What makes a better minibinder for LptC, one substitution at a time

The target is the LPS export ABC transporter periplasmic protein LptC, from Cytophagales.

Target sequence: MREAEHVEMFYSEAQVVKVKMLADLVYEFQNGDREFPKGIYLEFFDETGNLSSTLRANHAYYFKNEDQWRARGKVEVINLAKNEQLNTEELFWRPTKEEIHTESFVTIRMQNEVIYGEGLEAKQDMSSYTIKKPQGEFTIEENETPR

Starting binder sequence: MTLRIRFENGHYIEVRARLKNDDDDDDDDDDDDDEARTFLERLATILYIIIRSRAGAKDLKMISAEVIQ

Co-folded model of the target and the binder:
């Protein structure tokens, strides 16, 4: 097992940062798994360098053999470009398949509605999704934010 | 410590971290830069795993890796 602290990582294309990752503590295990005991924070940027989405969790684990992430603790995924937000306590994520899922309670705020339920299977961009046990929804007026 | 990994087409990953060697620290006579470079490269795979589904990043080929201040 190896340990790194205060990890900052950047992926850039043509001198434009496209992805930034922060983790205060990272463990790497001999099997190639990684653990993030103090959480992760990810920022994704669009082609003009503007922040387009974020992911945050208090704990994360990467399962190398399954090519799958597990985020735990106040999991928050924000799509700033679409003004959408997902909150849950545990989220599994396969970036290479662009899929997310959870068995936990999930709240999804979309442009014109808020949806609640237990369990989610979805594409990462929410282009298709299924809430396993829907518990509520309501329609919101445009522009929830105060002016 | 900072590692920059360069890919084709001017793409790159930078990794900055403070490395701890608590659990593996009996290799005092090893090339510390080579061990640190290897670990930083493995950390960079975290970011590569995240980005490789994106168009343009799927088939990136690493050209070089360089430790910088």
């Amino acid at each position: 097992m190896r340990e790194a602290e205060h990890v900052e990582m950047f992926y850039s294309e043509a001198q434009v940062v496209k992805v930034k990752m922060l983790a205060d503590l990272v463990y790497e295990f001999q099997n190639g798994d990684r653990e993030f005991p103090k959480g992760i924070y990810l920022e994704f940027f669009d082609e003009t360098g503007n922040l387009s989405s974020t992911l945050r969790a208090n704990h994360a684990y990467y399962f190398k053999n399954e090519d799958q992430w597990r985020a735990r603790g106040k999991v928050e995924v924000i799509n700033l470009a679409k003004n959408e937000q997902l909150n849950t306590e545990e989220l599994f994520w396969r970036p290479t398949k662009e899929e997310i899922h959870t068995e936990s309670f999930v709240t999804i705020r979309m442009q014109n509605e808020v949806i609640y339920g237990e369990g989610l299977e979805a594409k990462q961009d929410m282009s298709s999704y299924t809430i396993k046990k829907p518990q509520g929804e309501f329609t919101i007026e445009e522009n929830e934010t105060p002016r | 410590m900072t590692l920059r990994i360069r890919f084709e087409n001017g793409h790159y990953i930078e990794v900055r971290a403070r490395l701890k060697n608590d659990d593996d620290d009996d290799d005092d006579d090893d090339d510390d830069d080579d061990e640190a470079r290897t670990f930083l490269e493995r950390l960079a795979t975290i970011l590569y795993i995240i980005i490789r589904s994106r168009a343009g990043a799927k088939d990136l080929k690493m050209i070089s890796a360089e430790v910088i201040q």

The structures and binding effects described here are all model predictions, not measurements, and experiments could turn out differently.

What happens when the binder's F39, on its first helix, becomes glutamine? F39Q is predicted to bind more tightly than the starting design. F39 lies against the target's R2, E3, A4 and E28, while Q39 keeps only the contact with R2. Nearby, the binder's R42 now also touches R2, and its L43 reaches the target's V7. Three of the four target residues around F39 are charged, so a polar side chain probably suits this spot better than an aromatic ring. Q39 is carried forward into the best design so far.

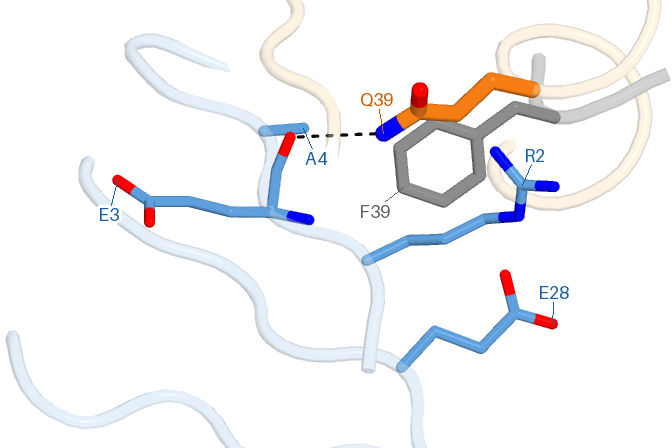
F39Q in close-up, with the old side chain gray, the new one orange and the target's R2, E3, A4 and E28 blue. In every panel, a dashed line is a polar contact in that particular model; the discussion ignores those that don't recur across predictions.

Could a large aromatic side chain do more than a small acid in the loop after the binder's second strand? D22W is predicted to be neutral. D22 is only marginally in contact with the target's M1, whereas W22 lies against the target's R2. The binder's L60 also gains contact with the target's Y11. The added contact appears to be worth little, perhaps because tryptophan's mostly nonpolar surface gains little from a charged neighbor. The best design so far keeps D22.

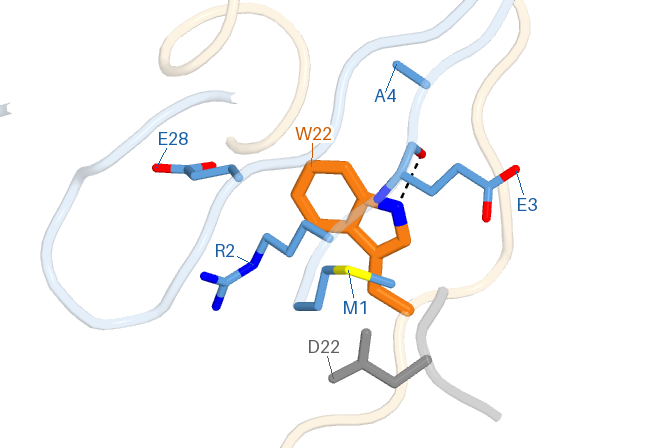
D22W in close-up, with the target's M1, R2, E3, A4 and E28.

What if the charge at R18, on the binder's second strand, is reversed? R18E is computed to make no clear difference. R18 pairs with the target's E5 through both its backbone and a salt bridge. E18 keeps the backbone pairing but places a second negative charge near E5, and the binder's R16 loses its salt bridge with the target's E8. In return, E18 forms a hydrogen bond with the target's H6. That new bond may offset the lost charge pairing. R18 stays.

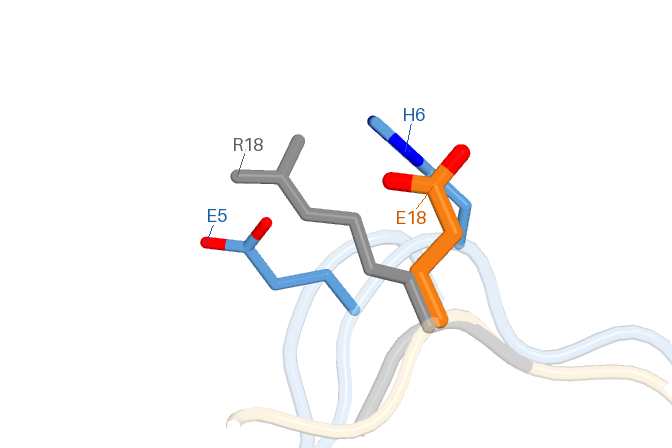
R18E in close-up, with the target's E5 and H6.

How does the binder's I50, in the middle of the interface on helix 1, compare with the smaller, more polar threonine? I50T is expected to hurt binding. I50 sits among the target's L42, F44, W69 and W93, a greasy, largely aromatic group. T50 only grazes W69 and P95. The binder's R42 also loses its contact with R2, and its R52 loses a salt bridge with the target's D67. The likeliest reason is the loss of nonpolar surface where the target offers plenty of its own. The variant is set aside.

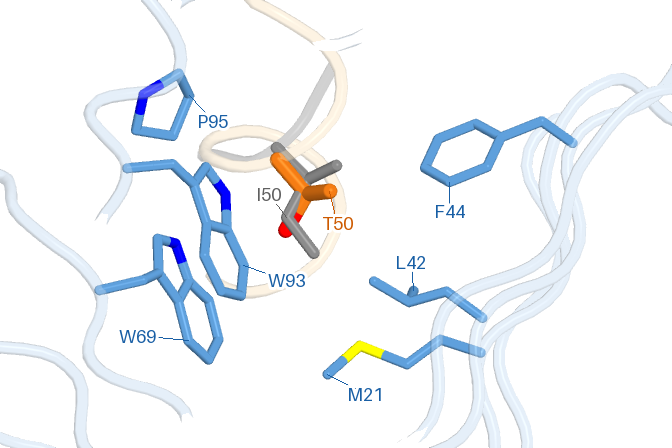
I50T in close-up, with the target's M21, L42, F44, W69, W93 and P95.

Can tryptophan take the place of R42, also on helix 1? A predicted loss is the answer, even though W42 touches more of the target. R42 lies against the target's R2 and E28, and its backbone hydrogen-bonds to R34. W42 keeps that backbone bond and spreads over R2, E3, A4, V26, Y27 and E28. What it lacks is a positive charge beside the acidic E28, which may matter more than the extra surface. R42 remains in the best design so far.

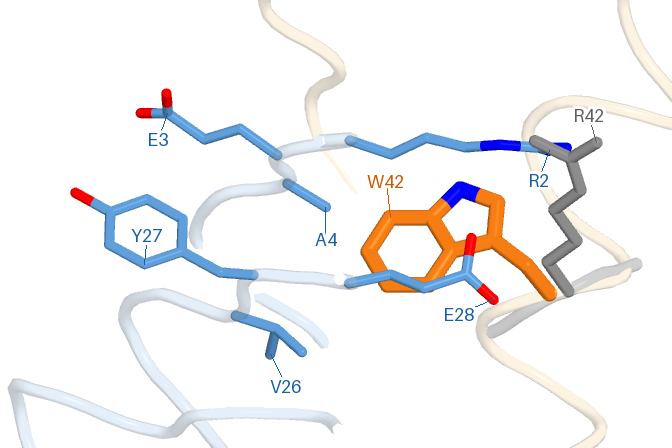
R42W in close-up, with the target's R2, E3, A4, V26, Y27 and E28.

Near the end of the same helix, is the charge of R52 needed, or would a nonpolar isoleucine serve? R52I is predicted to bind more weakly. R52 forms a salt bridge with the target's D67 and rests on T96. I52 still rests on T96 but cannot pair with D67. The binder's S53 gains contact with the target's P95, while its I51 loses V19. The missing salt bridge is a reasonable explanation, and R52 is kept.

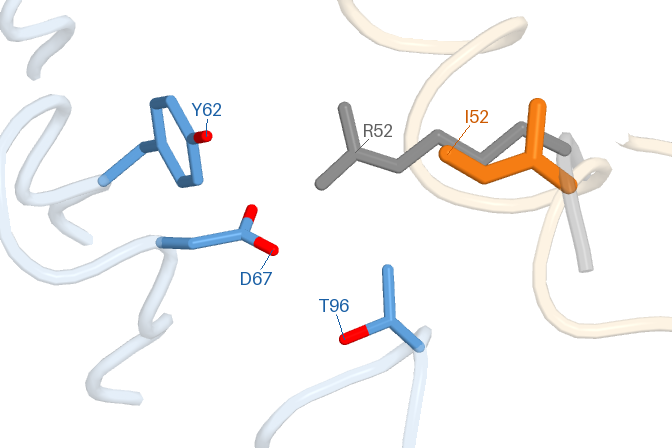
R52I in close-up, with the target's Y62, D67 and T96.

Back on the second strand, what does the side chain of R16 contribute? Replacing it with serine is predicted to be neutral. R16 pairs with the target's E8 through its backbone and adds a salt bridge to the same residue. S16 gives up the salt bridge and keeps the backbone pairing. Perhaps the backbone bond does most of the work here, with the charge adding little. The best design so far does not change.

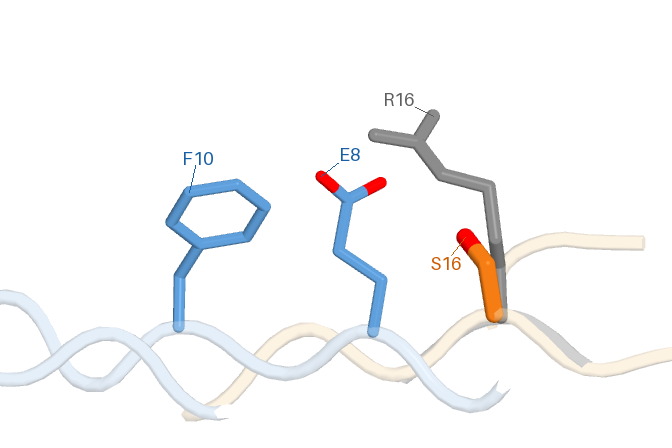
R16S in close-up, with the target's E8 and F10.

If R18 stays positive but becomes lysine, does anything shift? The models see no real difference for R18K either. K18 keeps the strand pairing with the target's E5 and also touches H6, but the salt bridge with E5 is no longer seen. Together with R18E, this suggests that the side chain at position 18 is not decisive, while the backbone pairing persists in every version. Arginine is retained.

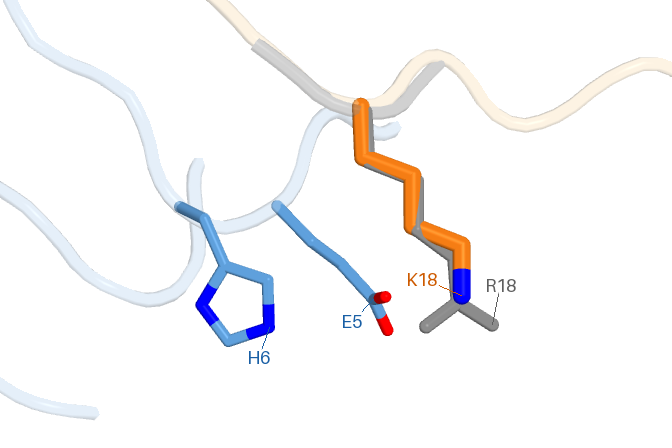
R18K in close-up, with the target's E5 and H6.

Just past helix 1, S53 begins a loop; what does isoleucine do there? S53I is computed to be unfavorable. The side chain of S53 hydrogen-bonds to the backbone of the target's P95 and touches T96. I53 lies against P95 and Q124 instead, and the binder's R42 loses its contact with R2. Isoleucine's side chain cannot form hydrogen bonds, so the lost bond to P95 may account for the drop. S53 stays in place.

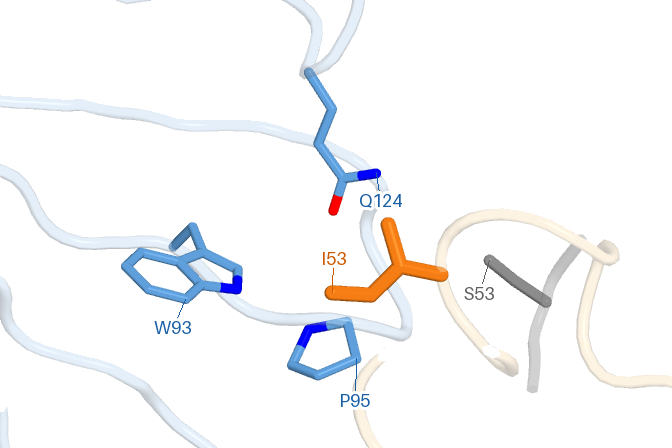
S53I in close-up, with the old binder laid onto the new pose and the target's W93, P95 and Q124.

What about added bulk at A44, a helix 1 residue at the margin of the interface? A44I brings a large predicted loss. Yet alanine and isoleucine alike make only slight contact with the target's M9, and no other contact changes notably. The contacts therefore do not explain the result. One possibility is that the larger side chain disturbs the binder itself. The best design so far keeps its alanine.

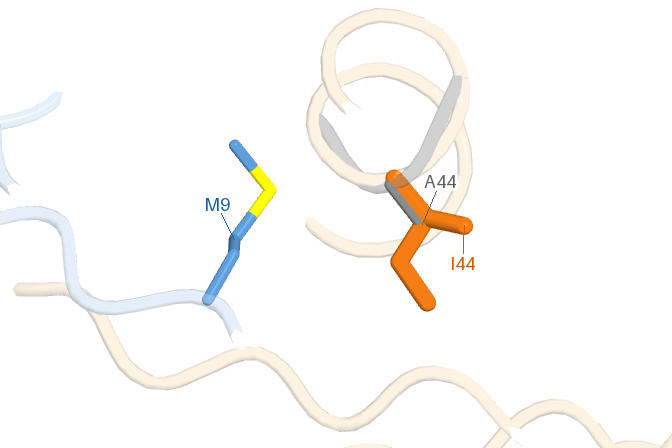
A44I in close-up, with the target's M9.

Does the binder's second strand need the aromatic ring of Y12, or will a small serine do? Y12S is predicted to be beneficial. Y12 pairs with the target's S12 through its backbone and also lays its side chain against that residue. S12 in the binder keeps the pairing without the side-chain contact. Around it, the binder's H11 trades a hydrogen bond with the target's Y11 for one to the backbone of A14, S53 gains a hydrogen bond to E98, and R54 settles against Y11. A smaller side chain may let these neighbors sit better. The best design so far now carries F39Q + Y12S.

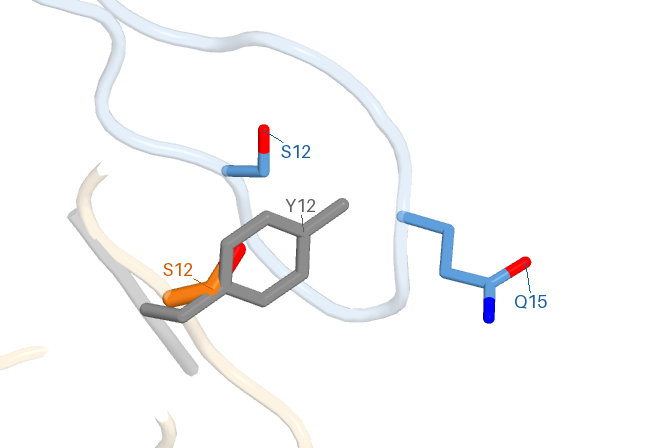
Y12S in close-up, with the target's S12 and Q15.

How much room is there around L47, on the inward face of helix 1? L47F is predicted to be strongly deleterious. L47 touches the target's M9, F10, Y11 and V19; F47 touches all of these plus K20 and M21. Elsewhere, the binder's I13 loses Y11 and its I46 loses R34. The larger ring probably fits poorly in a space that leucine already fills, pushing its neighbors out of place. Leucine is kept.

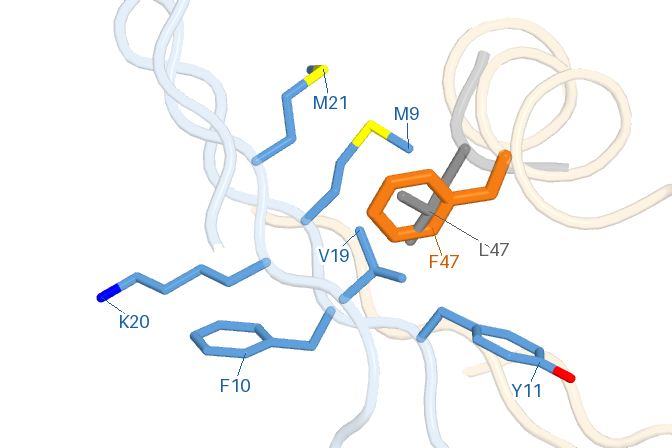
L47F in close-up, with the target's M9, F10, Y11, V19, K20 and M21.

Would a polar but uncharged residue be enough at position 52? R52N is expected to weaken binding. N52 has no lasting contact with the target, so both the salt bridge with D67 and the contact with T96 disappear. The binder's I46 also loses M21, and its L47 loses V19. Isoleucine at this position kept T96 and still fared worse than arginine, which points toward the charge as the more important feature. R52 holds its place.

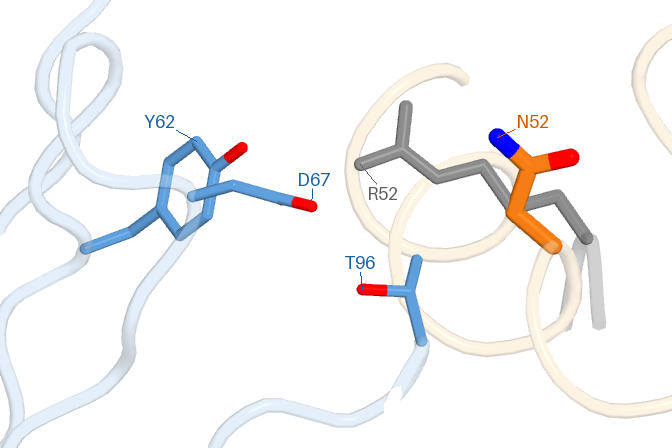
R52N in close-up, with the target's Y62, D67 and T96.

And if I50 becomes proline, in the middle of the helix? I50P carries a large predicted loss. Of the target's M21, L42, F44, W69 and W93, all touched by I50, only W93 remains in contact with P50. The binder's L47 and I51 both lose V19. Proline is smaller than isoleucine and tends to disrupt helices, so both the pocket and the helix around it may suffer. The best design so far is unchanged.

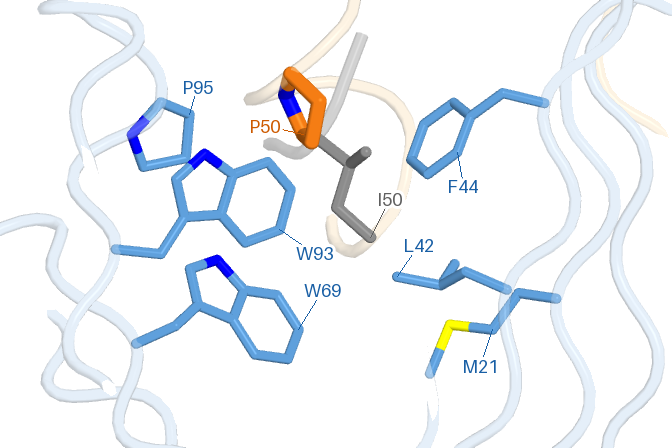
I50P in close-up, with the target's M21, L42, F44, W69, W93 and P95.

Can A57, in the loop after helix 1, lose its one small side-chain group? A57G is predicted to be deleterious. A57 only skims the target's Y11 and E13, and G57 has no steady contact. The larger change is at the binder's R54, which loses its contact with Y11 and its salt bridge with E13. Glycine makes a chain more flexible, which may leave this loop less well placed. Alanine stays.

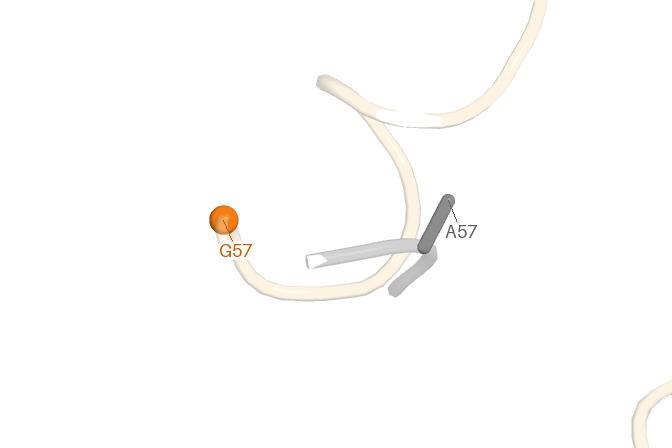
A57G in close-up, with the old binder laid onto the new pose and no target residue near enough to be drawn.

What does a negative charge do at N21, in the loop following the second strand? N21D is predicted to be neutral. Neither N21 nor D21 has a steady contact with the target, so there is little at the interface for the substitution to alter. N21 is retained.

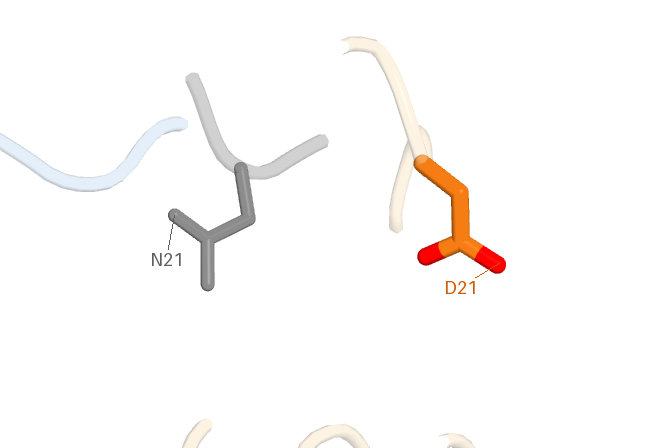
N21D in close-up, with the old binder laid onto the new pose and no target residue near enough to be drawn.

The overall best design is therefore the starting binder with F39Q + Y12S, and it is predicted to bind much more tightly than the start.

Final binder sequence: MTLRIRFENGHSIEVRARLKNDDDDDDDDDDDDDEARTQLERLATILYIIIRSRAGAKDLKMISAEVIQ

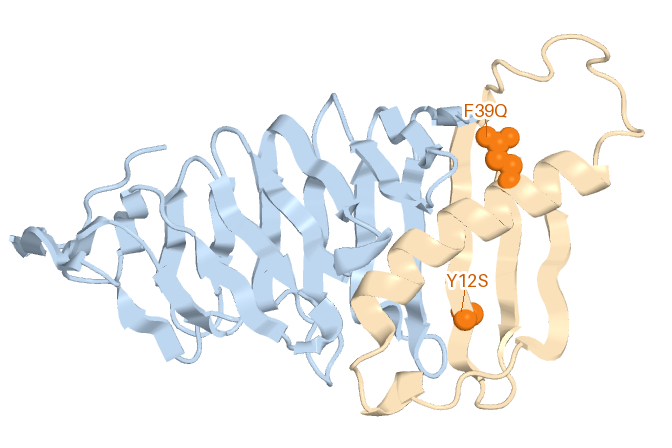
The whole final complex, with the target pale blue, the binder pale orange and the side chains that differ from the start shown as orange spheres.

What, then, does this target want from a binder? The predictions favor a nonpolar core on helix 1. I50 should stay a bulky, greasy residue among the target's M21, L42, F44, W69 and W93, since both threonine and proline cost binding there. L47 should stay leucine rather than grow to phenylalanine, and A44 should stay small, though the reason for that is unclear.

Around this core, charge and polarity matter. R52 is best left as arginine facing the target's D67, as neither isoleucine nor asparagine replaces it. R42 is favored over tryptophan near E28, and S53 over isoleucine beside P95. At position 39, among charged target residues, glutamine is preferred to phenylalanine; in the final model its side chain hydrogen-bonds to the backbone of the target's E3.

The binder's second strand pairs with the target backbone to backbone, and its side chains have more freedom. Serine is favored over tyrosine at position 12, while positions 16 and 18 tolerate the changes tried. The loop residues D22 and N21 also have little effect, but A57 should not become glycine. The main things to avoid are polar residues or proline in the greasy core, extra bulk at positions 44 and 47, and the loss of the positive charges at 42 and 52. More contact is not a reliable guide by itself: the tryptophan at 42 and the phenylalanine at 47 both touch more of the target, and both are predicted to bind more weakly.